Designing a Minibinder Against MAF1

A surface that mixes acidic side chains with exposed nonpolar groups poses a double problem: a binder must cover the greasy patches without stripping water from charges it cannot pair. The site considered here, on the metazoan repressor of RNA polymerase III transcription MAF1 homolog, is such a surface, and much of it is built from loops. All structures here are computed, and each verdict on binding is a prediction drawn from a modelled interface rather than a measurement.

The target sequence is: MKLLDNLNLEFISDALSVETGDCRIEGRIESYSCKMAGHDKRLFKSLSNEPGMAPNDLQALSPPTDTHSPSRQHSDEGEGPLCDTISTKTLFYLISTLNASFQPDYDFSNAKSDEFSKEPSLQWVMNAVDSQLFAALGEQYSGLKTQLWSTADEEISLADCHIYSYNPDLSCDPFGEEGCIWSFNYFLYNHKMKRILFFTCKATR

The starting binder, 79 residues long, is: MSLFDRLVDEAVDFMRRKLAEAAREGREVSLLEIEEEFEEEALRRLPGLDDGDPDLIAVMFWEIVKEAHRRLRRERRAQ

Predicted starting complex, target first:
Amino acid sequence: MKLLDNLNLEFISDALSVETGDCRIEGRIESYSCKMAGHDKRLFKSLSNEPGMAPNDLQALSPPTDTHSPSRQHSDEGEGPLCDTISTKTLFYLISTLNASFQPDYDFSNAKSDEFSKEPSLQWVMNAVDSQLFAALGEQYSGLKTQLWSTADEEISLADCHIYSYNPDLSCDPFGEEGCIWSFNYFLYNHKMKRILFFTCKATR
Amino acid sequence: MSLFDRLVDEAVDFMRRKLAEAAREGREVSLLEIEEEFEEEALRRLPGLDDGDPDLIAVMFWEIVKEAHRRLRRERRAQ
């Protein structure tokens, strides 16, 4: 992954770094070119060839510990019936984006596919972001909202994106319980442009 | 306890039941299917809840279901 220069995104990111009352907001919006270098291929192979981690096994709910009597034959006990599968190549780029954005202090190479979700629509993502940032920043966000989404659209062509979210289980990442109140992590992936716009934000006490 | 927190607790139980049912029937289910079914049931039980913007209500239930899924993952890893 290669971070792309964009002064308008840098301005928006700076505007989303704010102290309010009794919390601190830290927001970033970054544009990445999807590139697979030689060392990135080790991560890709790890995701593809891990024993019990074949491409179709990267996402599964684990059955409850005492569920050893499958009454149905579809989906075995180790995978569960949840069918929200993210392709190995897409998962590779999402993890690589996290690693590039949070280097050198954090390594997301062990992130599980079930910590990621495909978002149903752009409008749901925009509504979720706008609601969260308006609740946190009020009028400061009202003045920023149009610029945020117009700049994002200029960079990534929002209507052509597939959108993913990262919802971590809390261990070994910057979104852990160090006073973190809330966070969001969205990846706007334009396959034709081979670019990911990464929007990350957290509030801490 | 907030309404959001109550709905997340209910969504965890709902999701657990739906996944167990799907496993017994040998079928798959998506997270979005779970959201749509849970939202429909919740709105039947809580009629004042649909007085707002339908699009914002759908987003709220999607966020509820994503959080419920995160809690279910945490439960299984804590075992």
């Amino acid at each position: 992954m290669k971070l792309l220069d964009n002064l308008n995104l840098e301005f928006i990111s700076d505007a989303l770094s704010v102290e309010t009352g009794d919390c601190r907001i830290e927001g970033r919006i970054e544009s990445y070119s999807c590139k697979m270098a030689g060392h990135d291929k080790r991560l890709f192979k790890s995701l593809s060839n891990e024993p019990g981690m074949a491409p179709n096994d990267l996402q599964a709910l684990s059955p409850p510990t005492d569920t050893h009597s499958p009454s149905r034959q579809h989906s075995d006990e180790g995978e569960g019936p949840l069918c929200d599968t993210i392709s190995t190549k897409t998962l590779f780029y999402l993890i690589s984006t996290l690693n590039a954005s949070f280097q050198p202090d954090y390594d997301f190479s062990n992130a599980k596919s079930d910590e990621f979700s495909k978002e149903p629509s752009l409008q749901w993502v925009m509504n979720a972001v706008d609601s969260q940032l308006f609740a946190a920043l009020g009028e400061q966000y009202s003045g920023l909202k149009t610029q945020l989404w117009s700049t994002a659209d200029e960079e990534i062509s929002l209507a052509d994106c597939h959108i993913y979210s990262y919802n971590p289980d809390l261990s070994c990442d910057p979104f852990g319980e160090e006073g973190c109140i809330w966070s969001f992590n969205y990846f706007l992936y334009n396959h034709k442009m081979k670019r990911i716009l990464f929007f990350t934000c957290k509030a801490t006490r | 306890m907030s309404l959001f927190d109550r709905l997340v607790d209910e969504a965890v139980d709902f999701m657990r039941r739906k996944l167990a049912e799907a496993a017994r029937e040998g079928r798959e289910v998506s997270l979005l299917e779970i959201e749509e079914e849970f939202e429909e049931e919740a709105l039947r039980r809580l009629p004042g809840l649909d007085d707002g913007d339908p699009d914002l209500i759908a987003v709220m239930f999607w966020e509820i279901v994503k959080e419920a899924h995160r809690r279910l993952r945490r439960e299984r890893r804590a075992q």

In the starting model, binder residues Leu19, Ala22, Glu28, Val29, Leu31 and His69 meet the target loop from Pro81 to Asp84. The binder's Leu32, Ala58, Val59 and Trp62 gather around target Trp124. Along binder helix 4, Lys66, Arg73 and Arg77 pair with target carboxylates. Each mutant is compared with the incumbent, the best design so far.

The substitution L72P makes predicted affinity fall steeply. Binder Leu72, in helix 4, has no steady contact with the target, yet the mutant cannot be placed with confidence. Proline lacks the amide hydrogen that a helix needs, so it probably distorts a segment carrying much of the interface.

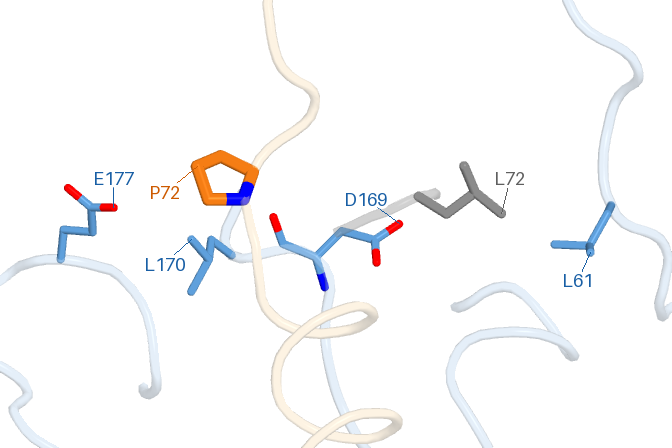
L72P is laid onto the earlier pose, with the old side chain gray, the new one orange, and target Leu61, Asp169, Leu170 and Glu177 blue. These views use one predicted model apiece and draw its polar contacts as dashes; the text goes by what most predictions agree on, which may be fewer bonds.

With L19G, predicted affinity falls. Leu19, in binder helix 1, rests against target Pro81 and Leu82, whereas glycine makes no lasting contact. The binder shifts, bringing its Arg70 against target Pro168, but this apparently does not repay the lost packing and glycine's poor helix propensity.

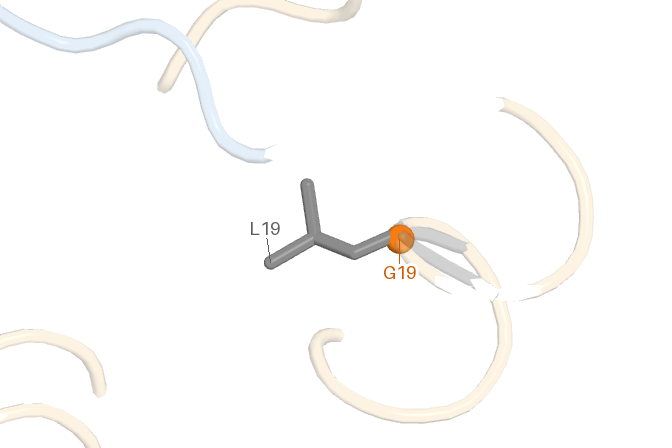
L19G is shown with the old binder laid onto the new pose and no target residue near enough to draw.

H69F lowers predicted affinity. His69, in binder helix 4, lies against target Leu82, while the phenylalanine meets target Leu58 in a different binding arrangement. An aromatic ring alone seems unable to stand in for histidine.

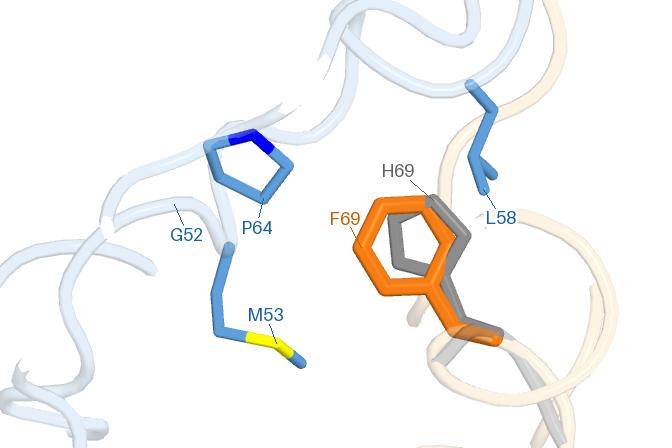
H69F appears near target Gly52, Met53, Leu58 and Pro64, with the old binder laid onto the new pose.

A mutant combining R24I and R77Q leaves predicted affinity about level. Position 24, in binder helix 1, has no steady target contact as either residue. Gln77 gives up the arginine's salt bridges to target Asp114 and Asp169, and the binder sits differently. The contacts do not explain why this costs so little, and neither substitution is kept.

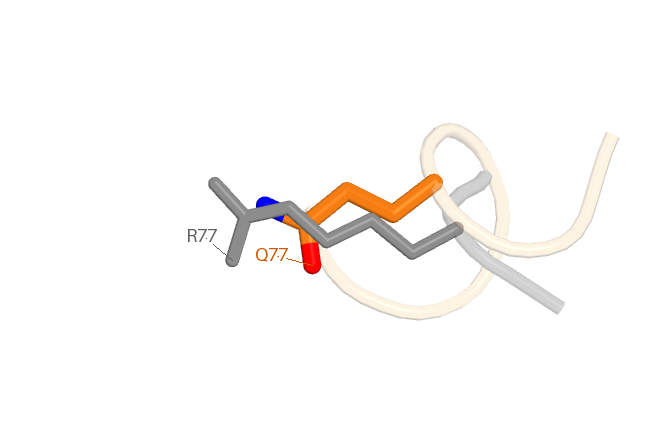
R77Q is shown with the old binder laid onto the new pose and no target residue within drawing range.

Predicted affinity holds steady with L19V. Although the binder shifts, valine touches target Pro81 and Leu82 as leucine does. Set beside the glycine result, this suggests that position 19 needs a nonpolar side chain but allows some latitude in size. The starting design remains the incumbent.

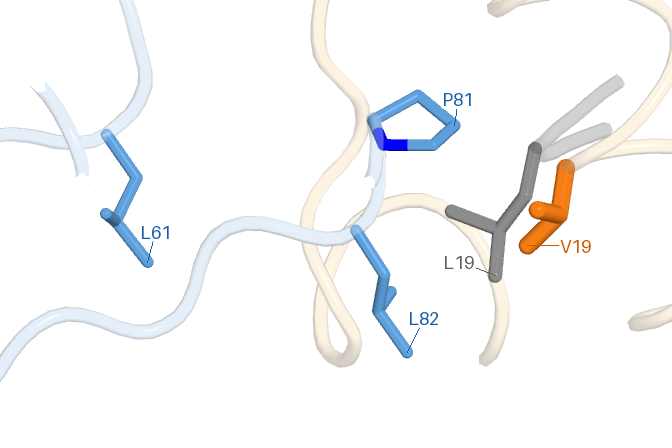
L19V is shown beside target Leu61, Pro81 and Leu82.

H69M brings a large fall in predicted affinity. Where the histidine sits against target Leu82, the methionine mutant yields no reliable complex to inspect. Since both nonpolar replacements fare poorly, histidine's compact shape or polar ring nitrogens may matter here.

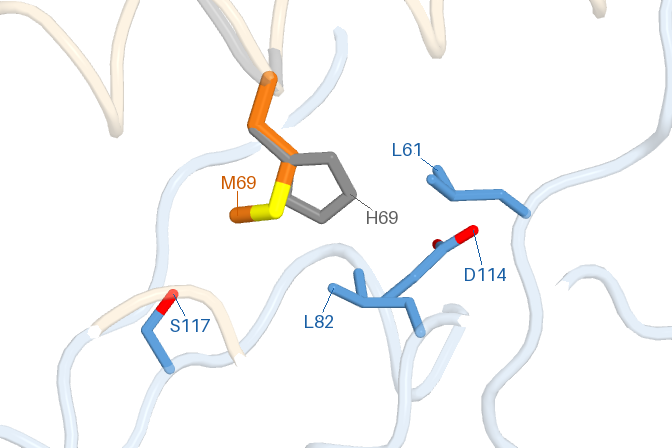
H69M is laid onto the earlier pose among target Leu61, Leu82, Asp114 and Ser117.

When E28R and L31K are made together, predicted affinity rises sharply. In the binder loop, Arg28 lies against target Cys83, as the glutamate does. In helix 2, Lys31 retains leucine's backbone hydrogen bond to target Asp84, and adds packing against Leu82 and Asp84 and a hydrogen bond to Ser117. The pose shifts, so that binder Lys66 gains hydrogen bonds to target Ser165 and Asn167, and binder Arg70 meets target Pro168.

Both substitutions make the binder more positive, which plausibly suits an acidic site, and lysine offers a hydrocarbon stem for packing as well as a polar tip. Neither is tested alone, so the credit belongs to the pair. This mutant becomes the incumbent.

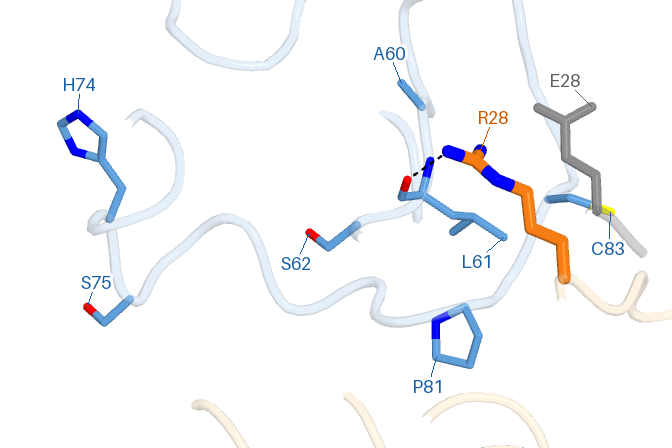
E28R is shown with nearby target residues, including His74, Ser75, Pro81 and Cys83.

V29M makes no appreciable difference to predicted affinity. Either residue in this binder loop forms main-chain hydrogen bonds with the backbone of target Pro81 and Cys83, which probably explains the tolerance. Binder Lys66 loses its backbone hydrogen bond to target Asn167 at no evident cost. Val29 is retained.

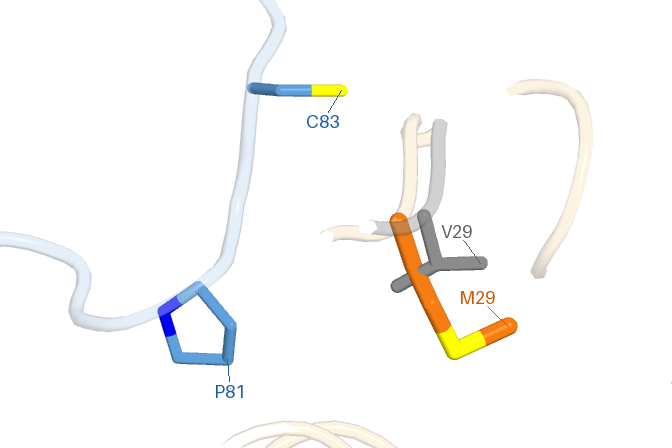
V29M is shown alongside target Pro81 and Cys83.

Pairing E63Y with R76K, both in helix 4, sends predicted affinity far down. Binder Glu63 lies near the like charge of target Glu119, and binder Arg76 only grazes target Gly78. Removing a repulsion might seem helpful, but the mutant has no dependable placement. Tyrosine may be too bulky here, though its effect cannot be separated from that of the lysine.

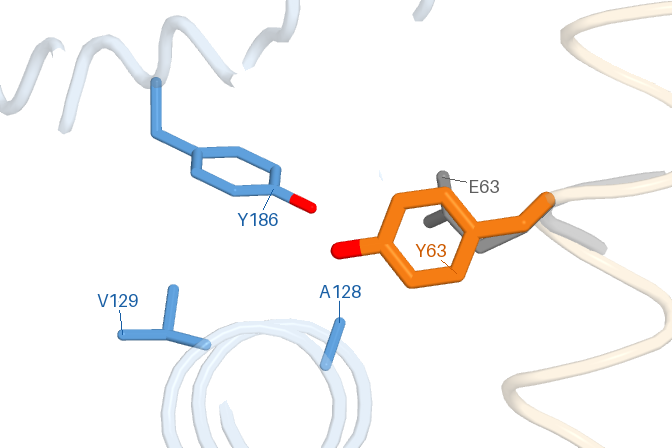
E63Y is laid onto the earlier pose near target Ala128, Val129 and Tyr186.

Predicted affinity falls heavily with K66I. In the incumbent, Lys66 forms a salt bridge with target Glu119 and hydrogen bonds to Ser165 and, through backbone, Asn167. Isoleucine holds no steady contact, and the binder adopts another pose. A short, branched hydrocarbon cannot replace the ammonium group, which likely helps fix helix 4 in position.

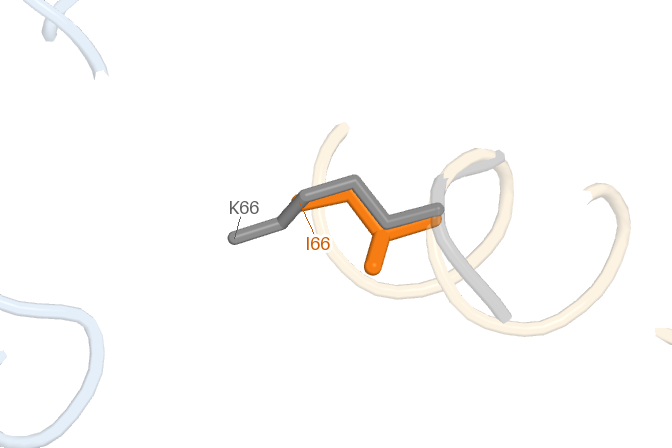
K66I is shown with the old binder laid onto the new pose and no target residue close enough to appear.

With V59A, predicted affinity rises. Val59, in binder helix 4, touches target Trp124 and Ala128, while alanine touches only Trp124. One turn away, however, binder Asp55 gains packing against target Gln123, a hydrogen bond to Trp124 and a backbone hydrogen bond to Asn127. The smaller side chain may let the two helices settle closer, and alanine also favors helical structure. The incumbent now carries E28R, L31K and V59A.

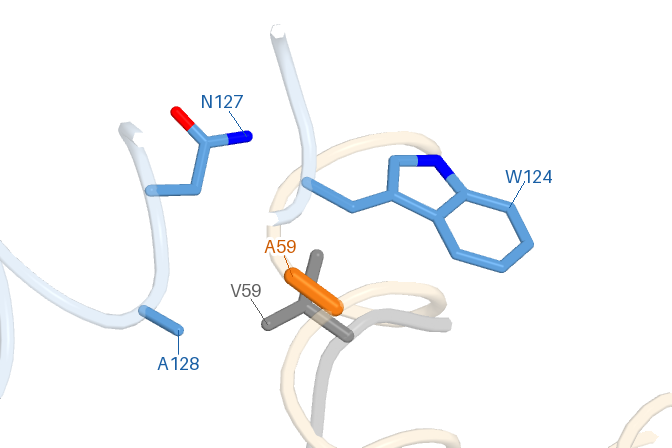
V59A is shown facing target Trp124, Asn127 and Ala128.

Together, K31L and A59I cause a steep fall in predicted affinity. Leu31 keeps only the backbone hydrogen bond to target Asp84, forfeiting lysine's packing and its bond to Ser117. Ile59 reaches target Trp124, Asn127 and Ala128, but the contacts just gained by binder Asp55 disappear. Either substitution could be responsible, although the pattern fits the idea that bulk at position 59 holds a neighbor away from the target.

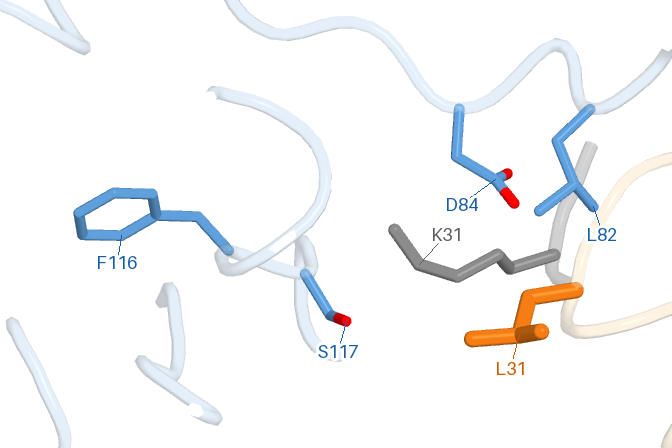
K31L is shown with target Leu82, Asp84, Phe116 and Ser117.

L72M leaves predicted affinity essentially unchanged and is not adopted. Neither side chain steadily engages the target. Elsewhere, binder Arg76 gains packing against target Glu77 and Gly78, while binder Arg74 loses its packing against Asp169. Methionine is comfortable in a helix, which supports a structural reading of the earlier proline result.

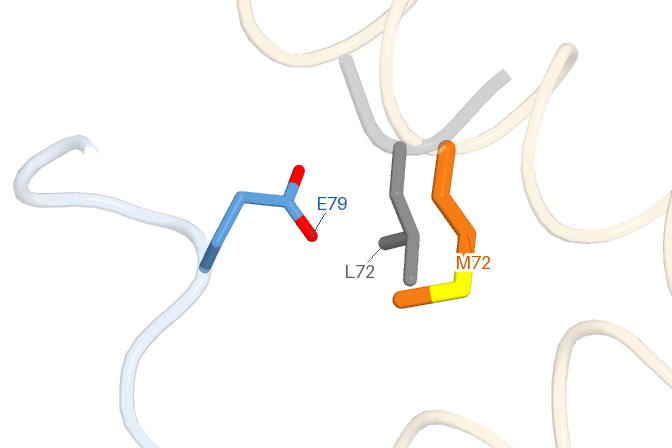
L72M is shown near target Glu79.

For L72K combined with R77L, predicted affinity falls a long way, and no trustworthy complex emerges. Leucine cannot keep the salt bridge from binder Arg77 to target Asp169, yet the earlier mutant containing R77Q loses that bridge without a net penalty. A charge at position 72 may disturb the binder's own packing, or leucine may suit the acidic surroundings less than glutamine does. This mutant cannot distinguish the two.

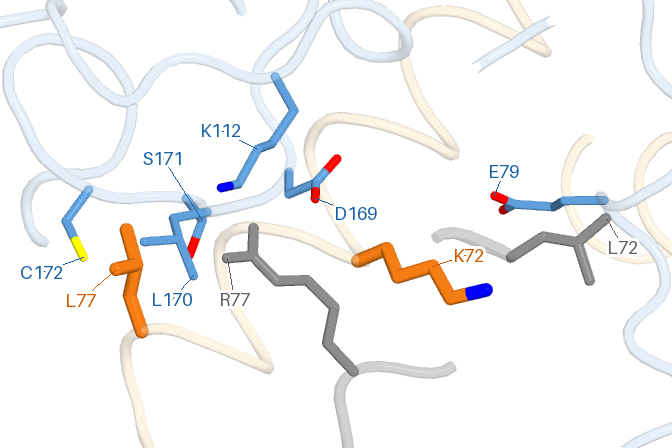
R77L and L72K are laid onto the earlier pose near target residues including Glu79, Lys112, Asp169 and Leu170.

R28L with R73M greatly lowers predicted affinity. Leu28 still touches target Cys83 and adds Pro81. Arg73 forms a salt bridge with target Asp169 and hydrogen bonds to the backbone of Asp114 and Asn167, whereas methionine merely rests against Gly78, Glu79 and Asp114. Binder Asp55 also loses contacts, and new bonds from binder Arg70 to target Pro168 and from binder Arg77 to target Asp114 do not compensate. Loss of the Arg73 network is a plausible cause, but both substitutions remove a positive charge.

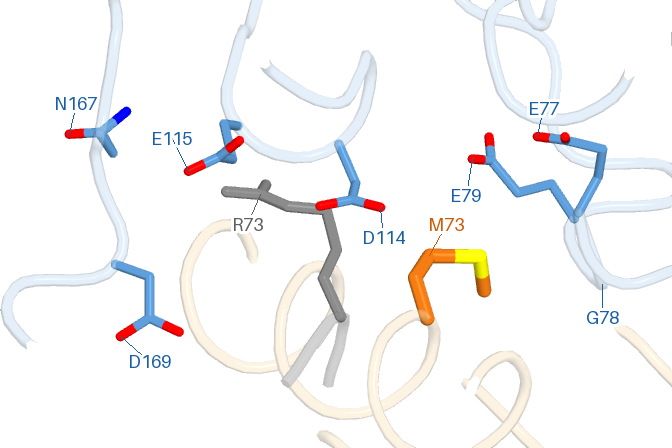
R73M is shown among target residues including Gly78, Glu79, Asp114, Asn167 and Asp169.

The best design overall carries E28R, L31K and V59A. Its interface is modelled with confidence, and its predicted affinity is far above that of the start.

Its sequence is: MSLFDRLVDEAVDFMRRKLAEAAREGRRVSKLEIEEEFEEEALRRLPGLDDGDPDLIAAMFWEIVKEAHRRLRRERRAQ

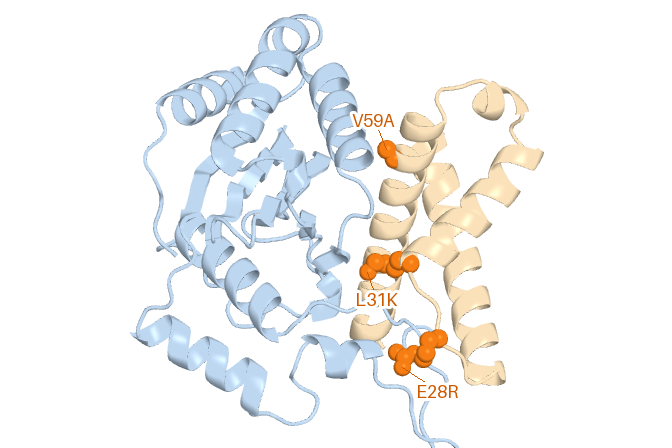
The final complex has the target in pale blue and the binder in pale orange, with side chains that differ from the start as orange spheres.

Against this target, the predictions favor long, positively charged side chains that also donate hydrogen bonds: binder Lys66 toward target Glu119 and Ser165, and probably binder Arg73 toward target Asp169 and the nearby backbone. At the target loop from Pro81 to Asp84, they favor a binder with Arg28 and Lys31 together, an aliphatic residue at 19, histidine at 69 and main-chain pairing at 29. Around target Trp124, the favored arrangement keeps binder Leu32, Ala58 and Trp62 and places a small alanine at 59, apparently leaving room for Asp55 to engage.

The predictions argue against glycine at 19, nonpolar replacements at 66 or 69, and proline at 72 in the main binding helix. Less certainly, because the evidence comes from paired substitutions, they also disfavor isoleucine at 59, tyrosine at 63, a charge at 72 and loss of the arginine at 73.